User: The target is phosphinothricin acetyltransferase.

Target sequence: MTTQHVIRDATEADLAAIVEIYNHAVEHTTAIWNEALIDVDNRRAWLELRRARGFPVLVAEVDGRVAGYASYGDWRSFDGYRHTVEHSVYIDKDHRGAGLGKALMLALIERAKAGNVHVMIAAIEAGNAASIALHEKLGFHLVGIHREVGTKFGRWLDLAAMELMIAR

Starting binder: GDIEEILRLLEDFADMRSDDPESVFRVILREVRKANTREEKERFAKLMRILARLLASQHRQGKMSDEEFEDYKRKIERGERELFER

The two are predicted to dock like this:
């Protein structure tokens, strides 16, 4: 059975769900290499900041519920990097394996094309083979592995750097 | 002062890559004092409100004392008044 979903811009009504997905990623996964939890005020500020820069925040909605979100922002701060973005994508724990990550990423890439993005960077914990495989299918290529540059859950983590050339 | 610098500093604070809201406040205030057009003033007022929201978040999570939070609130209110009373 095909999972029906809608990909759309986030609104303030989505922030509670975004917070739940973010905090789950912090507490239970290697997707976010930070231990601090956030609240709705934090993500409201974040949403405003992304909008001020013209960066999209997209949600995947399934049966009226937010099941994932994705965004991109600056990769690095010096002005010469202004055409390069780094993205993140997060899927609600109860909706993984249903193609939502791919759907969000395809929509985000279309926004990047419209936004004159030249390169999109992915930074993925190297043991996340499913994410790496998805990104390869979307046209990202592996640039390299930064060994032991992060730590979480009492162990060293490797970072897979991947990139997609957007513009033509 | 570059608005892009302020936006990046605020995002770093929001994602807890920085714990120095005083530096962000100083950069915003410096640019507030240079604002001339209504559009510029409204933009910096919005940035001050974003900082206030992030500080409230940190305070609610126990990362800031009541006294520190009240001090930052007063600084933000003063900065907003400077935008529209000058």
């Amino acid at each position: 059975m095909t999972t029906q979903h809608v990909i759309r811009d986030a609104t303030e009504a989505d922030l509670a769900a975004i917070v739940e997905i973010y905090n789950h990623a912090v507490e239970h996964t290697t997707a976010i290499w930070n231990e601090a939890l956030i609240d709705v005020d934090n993500r409201r500020a974040w949403l405003e900041l992304r909008r001020a820069r013209g960066f999209p925040v997209l949600v995947a909605e399934v049966d009226g519920r937010v099941a994932g979100y994705a965004s991109y922002g600056d990769w690095r701060s010096f002005d010469g990097y202004r055409h390069t973005v780094e993205h993140s994508v997060y899927i609600d724990k109860d909706h993984r394996g249903a193609g939502l990550g791919k759907a969000l990423m395809l929509a985000l890439i279309e926004r990047a094309k419209a936004g004159n993005v030249h390169v999109m960077i992915a930074a993925i914990e190297a043991g996340n083979a499913a994410s790496i495989a998805l990104h390869e299918k979307l046209g990202f290529h592996l640039v390299g592995i930064h060994r032991e540059v992060g730590t979480k859950f009492g162990r060293w983590l490797d970072l897979a750097a991947m990139e997609l050339m957007i513009a033509r | 002062g570059d608005i892009e610098e302020i936006l990046r500093l605020l995002e770093d604070f929001a994602d807890m890559r920085s714990d120095d809201p005083e530096s962000v406040f100083r950069v915003i205030l410096r640019e507030v004092r240079k604002a001339n057009t209504r559009e510029e003033k409204e933009r910096f007022a919005k940035l001050m409100r974003i900082l206030a929201r992030l500080l409230a978040s940190q305070h609610r999570q126990g990362k800031m004392s009541d006294e520190e939070f009240e001090d930052y609130k007063r600084k933000i209110e003063r900065g907003e008044r400077e935008l529209f009373e000058r």

All structures and binding effects here are computed, not measured.

Do Leu10Gly, Ile50Glu and Arg53Ser make this a weaker binder?

Advisor: Yes, far weaker, by prediction. Originally, the binder's Leu10 and Ile50 pack against target Leu49, and its Arg53 pairs with target Glu48. The mutant has no reliable pose, plausibly because it strips away nonpolar packing and puts an acid near Glu48.

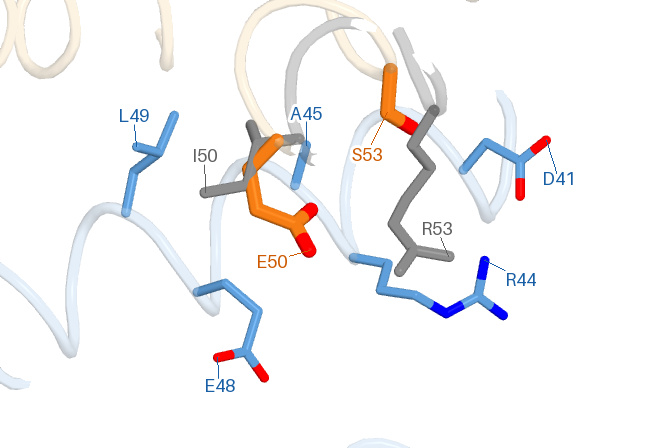
Arg53Ser and Ile50Glu near target Arg44, Glu48 and Leu49, with old side chains gray, new ones orange and target residues blue. Dashes in these pictures mark polar contacts in a single prediction; the description keeps to bonds found in a majority of the models.

User: What is your verdict on Glu4Asp, Leu10Ala and Met16Leu: help, hindrance or neither?

Advisor: A large predicted hindrance. The new residues keep the old partners: target Arg53, Leu49 and Ala36, respectively. The contacts leave the drop unexplained, though alanine may cover Leu49 less fully.

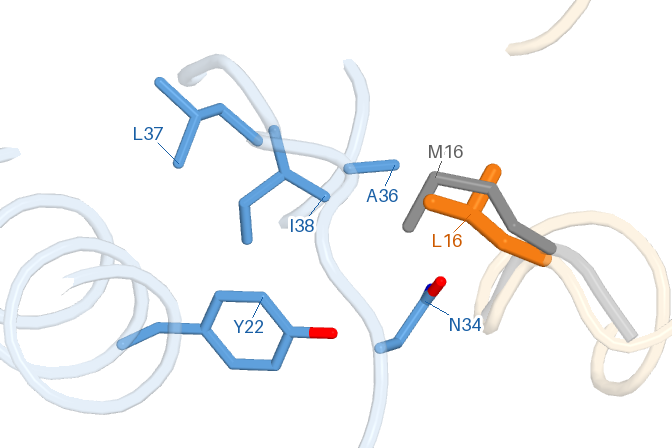
Met16Leu near target Ala36, Leu37 and Ile38.

User: Do Ile50Val, Arg53Tyr and Arg60Lys hurt binding?

Advisor: Yes, badly, in the prediction. All three alter the binder's third helix, where Arg60 forms salt bridges with target Asp39 and Asp41. No dependable pose emerges, so the blame cannot be assigned.

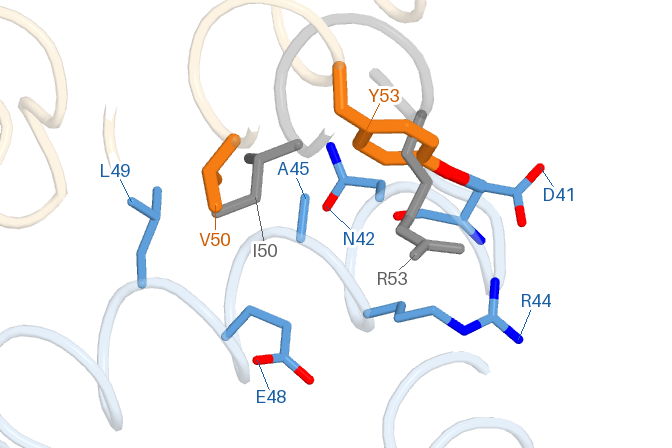
Arg53Tyr and Ile50Val near target Arg44, Ala45 and Leu49.

User: Is the binder weaker with Leu54Gln, Ser57Asp and Lys63Tyr?

Advisor: Yes, it is predicted to be much weaker, with no settled pose. Binder Leu54 originally rests on target Asn42 and Ala45, while Lys63 only grazes the target. Binder Ser57 hydrogen-bonds to target Asp39, which would probably repel an aspartate.

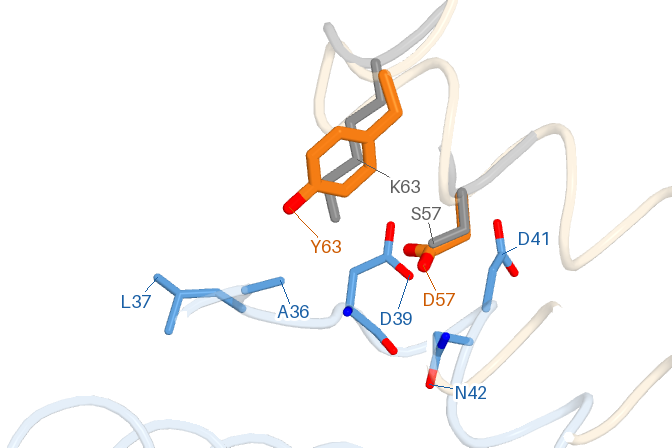
Ser57Asp and Lys63Tyr, overlaid on the earlier pose, near target Leu37 and Asp39.

User: Are Glu11Thr, Arg53His and Arg60Lys a help or a hindrance?

Advisor: Neither, really, as modelled. Binder position 11 loses its salt bridge to target Arg50, and position 60 loses both of its own. His53 packs on target Arg44 without arginine's like charge, which may compensate. The starting binder remains the best design so far.

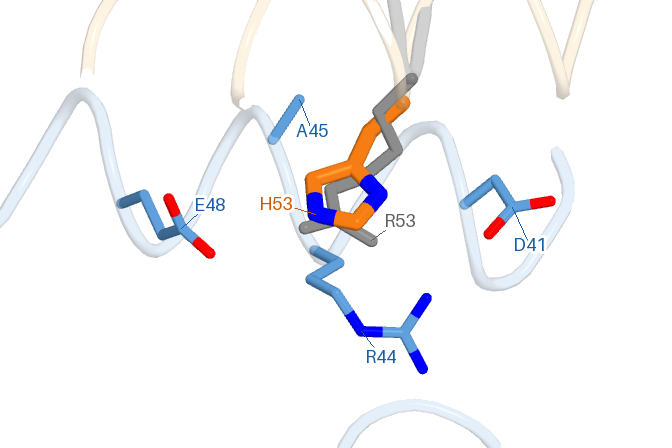
Arg53His near target Asp41, Arg44 and Glu48.

User: Does combining Glu11Lys, Arg53Lys and Gln61Glu hurt?

Advisor: Yes, predicted binding falls sharply, and the placement is uncertain. Charge could explain it: binder Lys11 replaces the partner of target Arg50, and Glu61 puts an acid where glutamine brushed target Asp39.

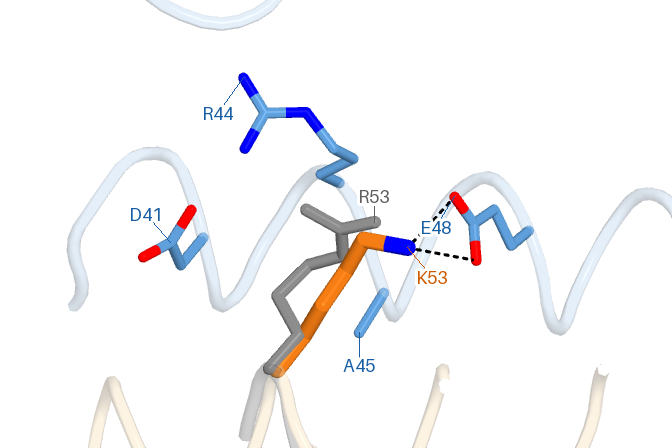
Arg53Lys near target Asp41, Arg44 and Glu48.

User: Would Ile50Phe, Arg60Lys and Lys63Leu weaken the binder?

Advisor: Yes, greatly, according to the prediction, which finds no convincing pose. Lys60 has already appeared in a neutral mutant and binder position 63 is peripheral, so phenylalanine may fit poorly where isoleucine meets target Glu48 and Leu49.

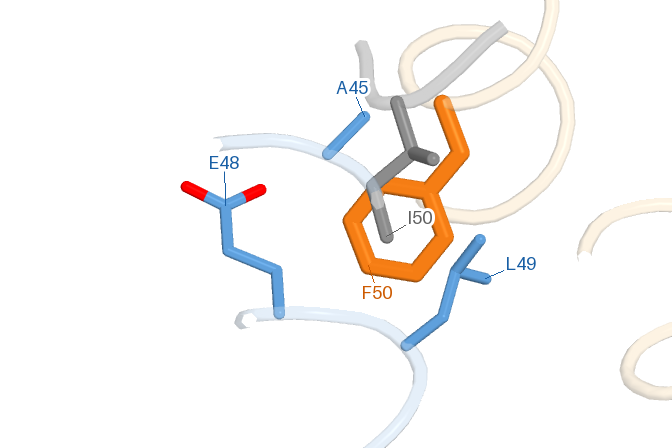
Ile50Phe near target Ala45, Glu48 and Leu49.

User: How do you judge Leu7Ile, Asp15Glu and Gln61Phe?

Advisor: A predicted help. Binder Ile7 keeps target Ala52 and Arg53 and adds Leu49. The longer Glu15 retains the salt bridge to target Arg43 and gains a hydrogen bond to Trp46. Phe61 packs against target Leu37, Ile38 and Asp39, which glutamine only skimmed. Together these seem to outweigh a lost salt bridge from binder Glu4, and this becomes the best design so far.

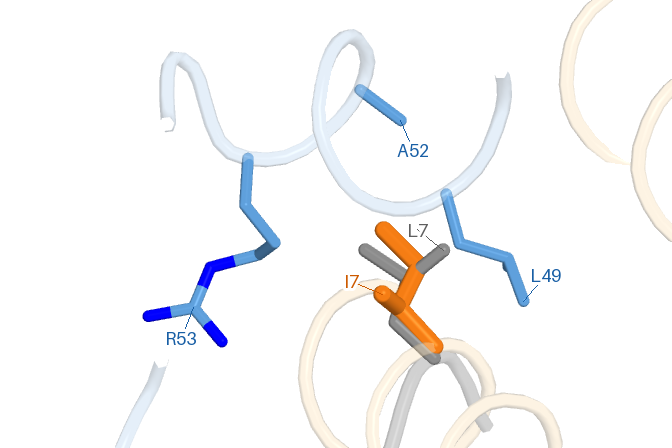
Leu7Ile near target Leu49, Ala52 and Arg53.

User: Do Glu4Met, Arg8Lys and Arg53Tyr hurt that design?

Advisor: No, they are predicted to help, and all three carry forward. Binder Met4 packs on target Arg53. Lys8 keeps the hydrogen bond to target Ser77's backbone, losing a salt bridge to Asp74 but also a like-charge encounter with Arg53. Binder Tyr53 lies against target Asp41, Arg44 and Ala45, and binder Lys46 now pairs with target Glu48. Less repulsion from the target's arginines may be the benefit.

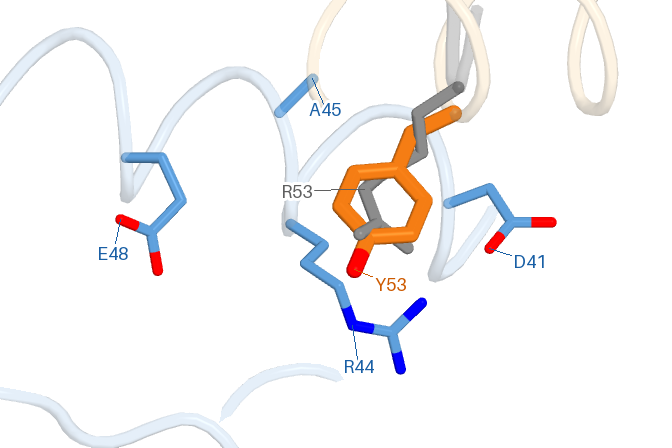
Arg53Tyr near target Asp41, Arg44 and Ala45.

User: Do Glu11Lys, Met16Trp and Leu54Tyr make it weaker?

Advisor: Yes, the modelled loss is large. Binder Glu11 now pairs with target Arg53, and lysine breaks that bridge. Trp16 keeps target Ala36 but loses Ile38. Tyr54 adds target Asn42, yet binder Ala14 and Glu15 lose their polar bonds, suggesting that the bulkier residues disturb the fit.

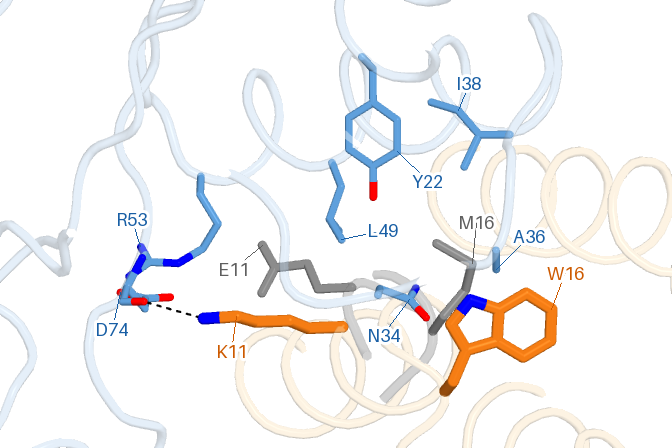
Met16Trp and Glu11Lys near target Ala36, Ile38 and Arg53.

User: What is the verdict on Ile7Arg, Glu15Arg and Ile50Val?

Advisor: A major hindrance, as computed. Binder Arg15 gives up target Arg43 and Trp46 and faces the like charge of Arg50. Arg7 shifts from target Arg53 to Ala52, and the shorter Val50 loses target Glu48. Added positive charge probably suits this arginine-rich helix poorly.

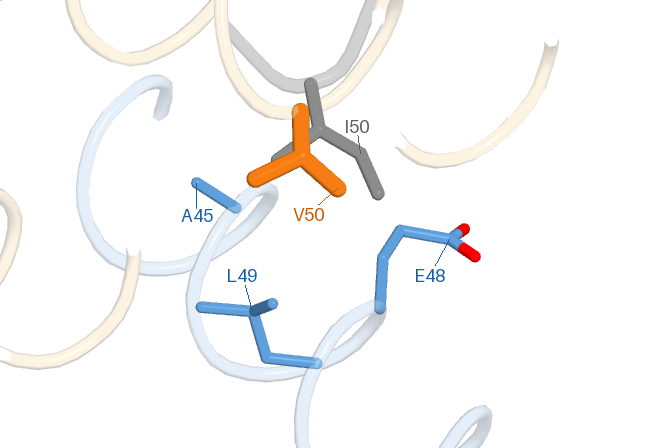
Ile50Val near target Ala45, Glu48 and Leu49.

User: Does binding suffer with Leu10Asn, Glu11Val and Lys46Arg?

Advisor: Yes, severely, by prediction. Binder Asn10 and Val11 both still touch target Leu49, but asparagine is a polar partner for leucine, and valine cannot pair with target Arg53. Binder Arg46 moves to target Ala52, leaving Glu48 to binder Arg49. Binder Glu15 also loses target Trp46.

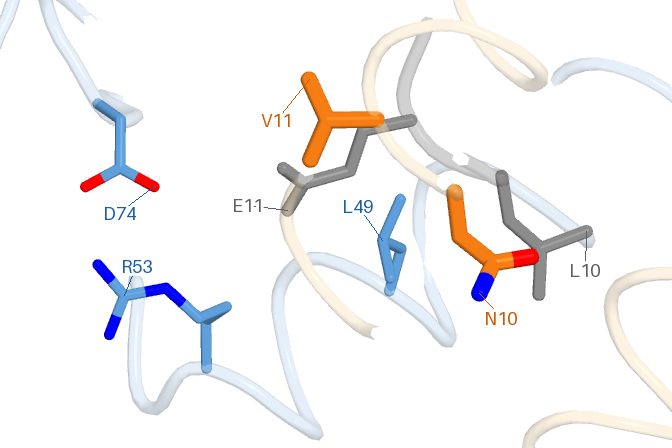
Glu11Val and Leu10Asn near target Leu49, Arg53 and Asp74.

User: Is a mutant with Ala14Val, Ile50Gly and Lys63Gln weaker?

Advisor: Yes, far weaker in the model. Binder Val14 gains packing on target Ala45, Trp46 and Leu49, and Gln63 loses only a glancing contact. Gly50, however, surrenders nearly all of isoleucine's packing and may loosen its helix. The binder's bonds to target Trp46 and Glu48 also disappear.

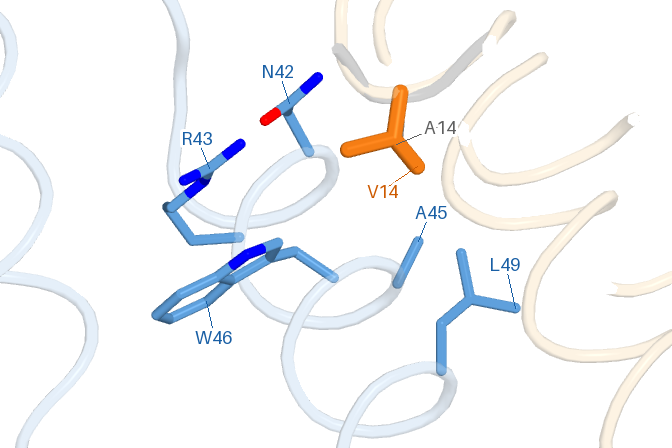
Ala14Val near target Ala45, Trp46 and Leu49.

User: Do Lys8Leu, Glu15Asp and Ser57Arg help, hinder or do neither?

Advisor: They hinder predicted binding considerably, and the pose shifts. Binder Leu8 trades the hydrogen bond to target Ser77 for packing. Asp15 keeps target Arg43 and reaches the backbone of Asn34, but loses Trp46. Arg57 forms a salt bridge with target Asp39, though its bulk may displace the binder.

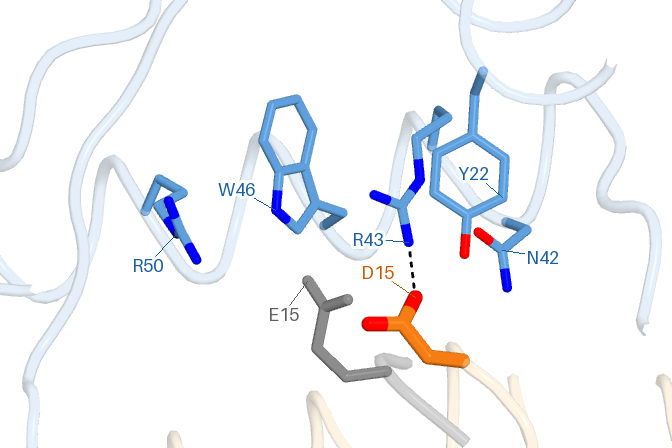
Glu15Asp near target Arg43, Trp46 and Arg50.

User: Do Ala14Glu, Glu15Met and Ile50Leu hurt?

Advisor: Yes, the predicted harm is large. Binder Glu14 takes over the salt bridge to target Arg43, but Met15 makes no lasting contact, so its hydrogen bond to target Trp46 is gone. Leu50 keeps isoleucine's partners. Moving the acid one position apparently fails to replace Glu15, though leucine's shape could also matter.

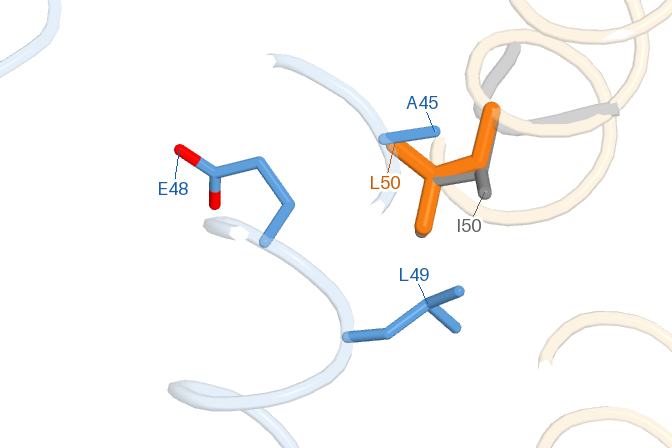
Ile50Leu near target Ala45, Glu48 and Leu49.

User: Do Phe13Ile, Lys75Arg and Gly79Ala give a weaker binder?

Advisor: Not weaker; stronger, in fact, by prediction, making this the best design so far. Binder Ile13 just brushes target Asn42, while Arg75 and Ala79, in the fourth helix, have no persistent target contact. Binder Glu15 gains a salt bridge to target Arg50. The effect is probably indirect, perhaps through better internal packing or alanine's preference for helices.

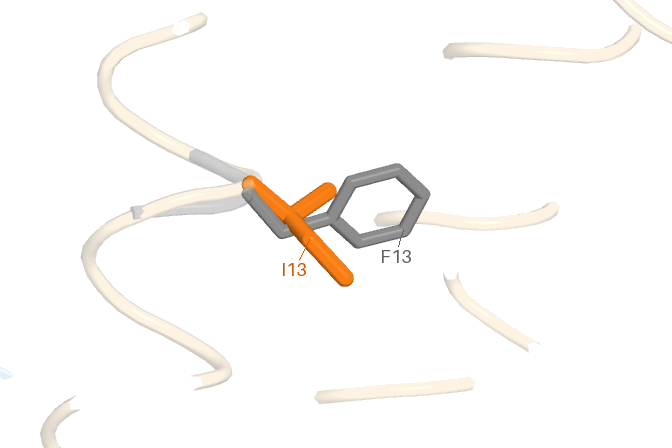
Phe13Ile, with no target residue close enough to draw.

User: What is your verdict on Lys8Pro, Tyr53Pro and Phe61Tyr?

Advisor: A severe predicted hindrance, with no trustworthy pose. Both prolines fall within binder helices, where they probably disrupt backbone hydrogen bonding, and they replace residues that contact target Ser77 and Arg44. Any effect of Tyr61's added hydroxyl cannot be separated from theirs.

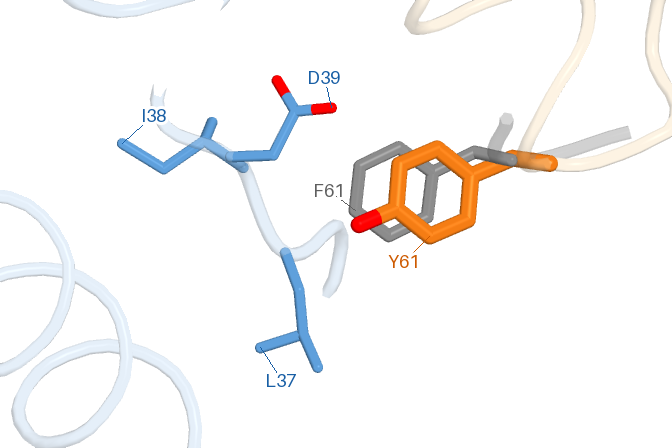
Phe61Tyr, overlaid on the earlier pose, near target Leu37, Ile38 and Asp39.

User: Do Lys8Arg, Tyr53Trp and Phe61Leu hurt binding?

Advisor: No, predicted binding is essentially unchanged. Binder Trp53 extends tyrosine's packing to target Glu48, but Leu61 hardly reaches target Leu37, Ile38 and Asp39. Arg8 loses target Ser77 and sits near the like charge of target Arg53. Gains and losses may cancel, and these substitutions are not kept.

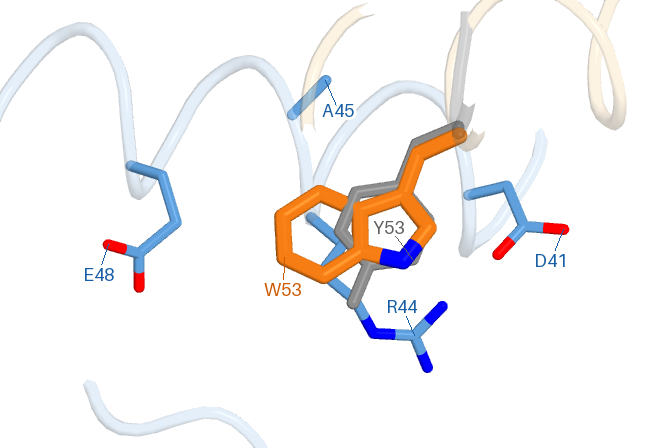
Tyr53Trp near target Asp41, Arg44, Ala45 and Glu48.

User: Which design is best overall?

Advisor: The one carrying Glu4Met, Leu7Ile, Arg8Lys, Phe13Ile, Asp15Glu, Arg53Tyr, Gln61Phe, Lys75Arg and Gly79Ala. It is predicted to bind far better than the starting binder, with a confidently modelled interface.

Final sequence: GDIMEIIKLLEDIAEMRSDDPESVFRVILREVRKANTREEKERFAKLMRILAYLLASQHRFGKMSDEEFEDYKRRIERAERELFER

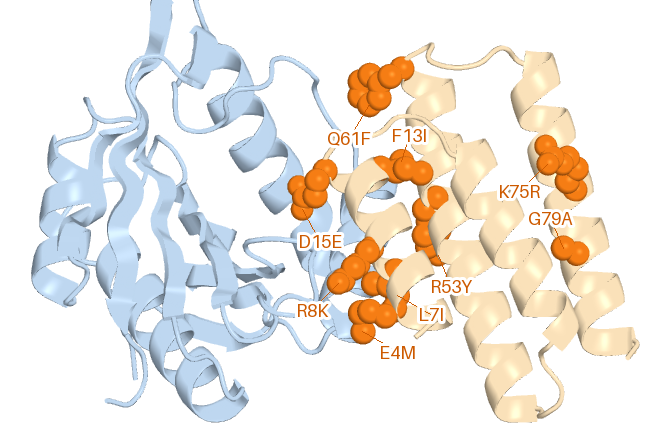
The final complex, with the target pale blue, the binder pale orange and the changed side chains as orange spheres.

User: What does this target want from a binder?

Advisor: The predictions favor two binder helices that combine nonpolar packing with well-placed charges, though every substitution came in a group, so individual preferences are inferred.

On the binder's first helix, they favor Met4 and Ile7 against target Arg53, Leu10 against Leu49, and Lys8 bonding to Ser77's backbone. Glu11 pairs with target Arg53, a small Ala14 bonds through the backbone to Asn42 and Arg43, and Glu15 reaches Arg43, Trp46 and Arg50. Just beyond, binder Met16 covers target Ala36 and Ile38.

On the third helix, they favor Lys46 opposite target Glu48, Ile50 against Ala45 and Leu49, and Leu54 on Ala45. Position 53 suits an uncharged aromatic ring beside target Arg44, a small Ser57 hydrogen-bonds to Asp39, and Phe61 covers Leu37 and Ile38.

They disfavor positive charge at binder positions 7, 11 and 15, acids facing target Asp39, and proline within the helices. Every mutant that replaces binder Leu10 or Ile50 is predicted to fare much worse, even when the substitution is conservative.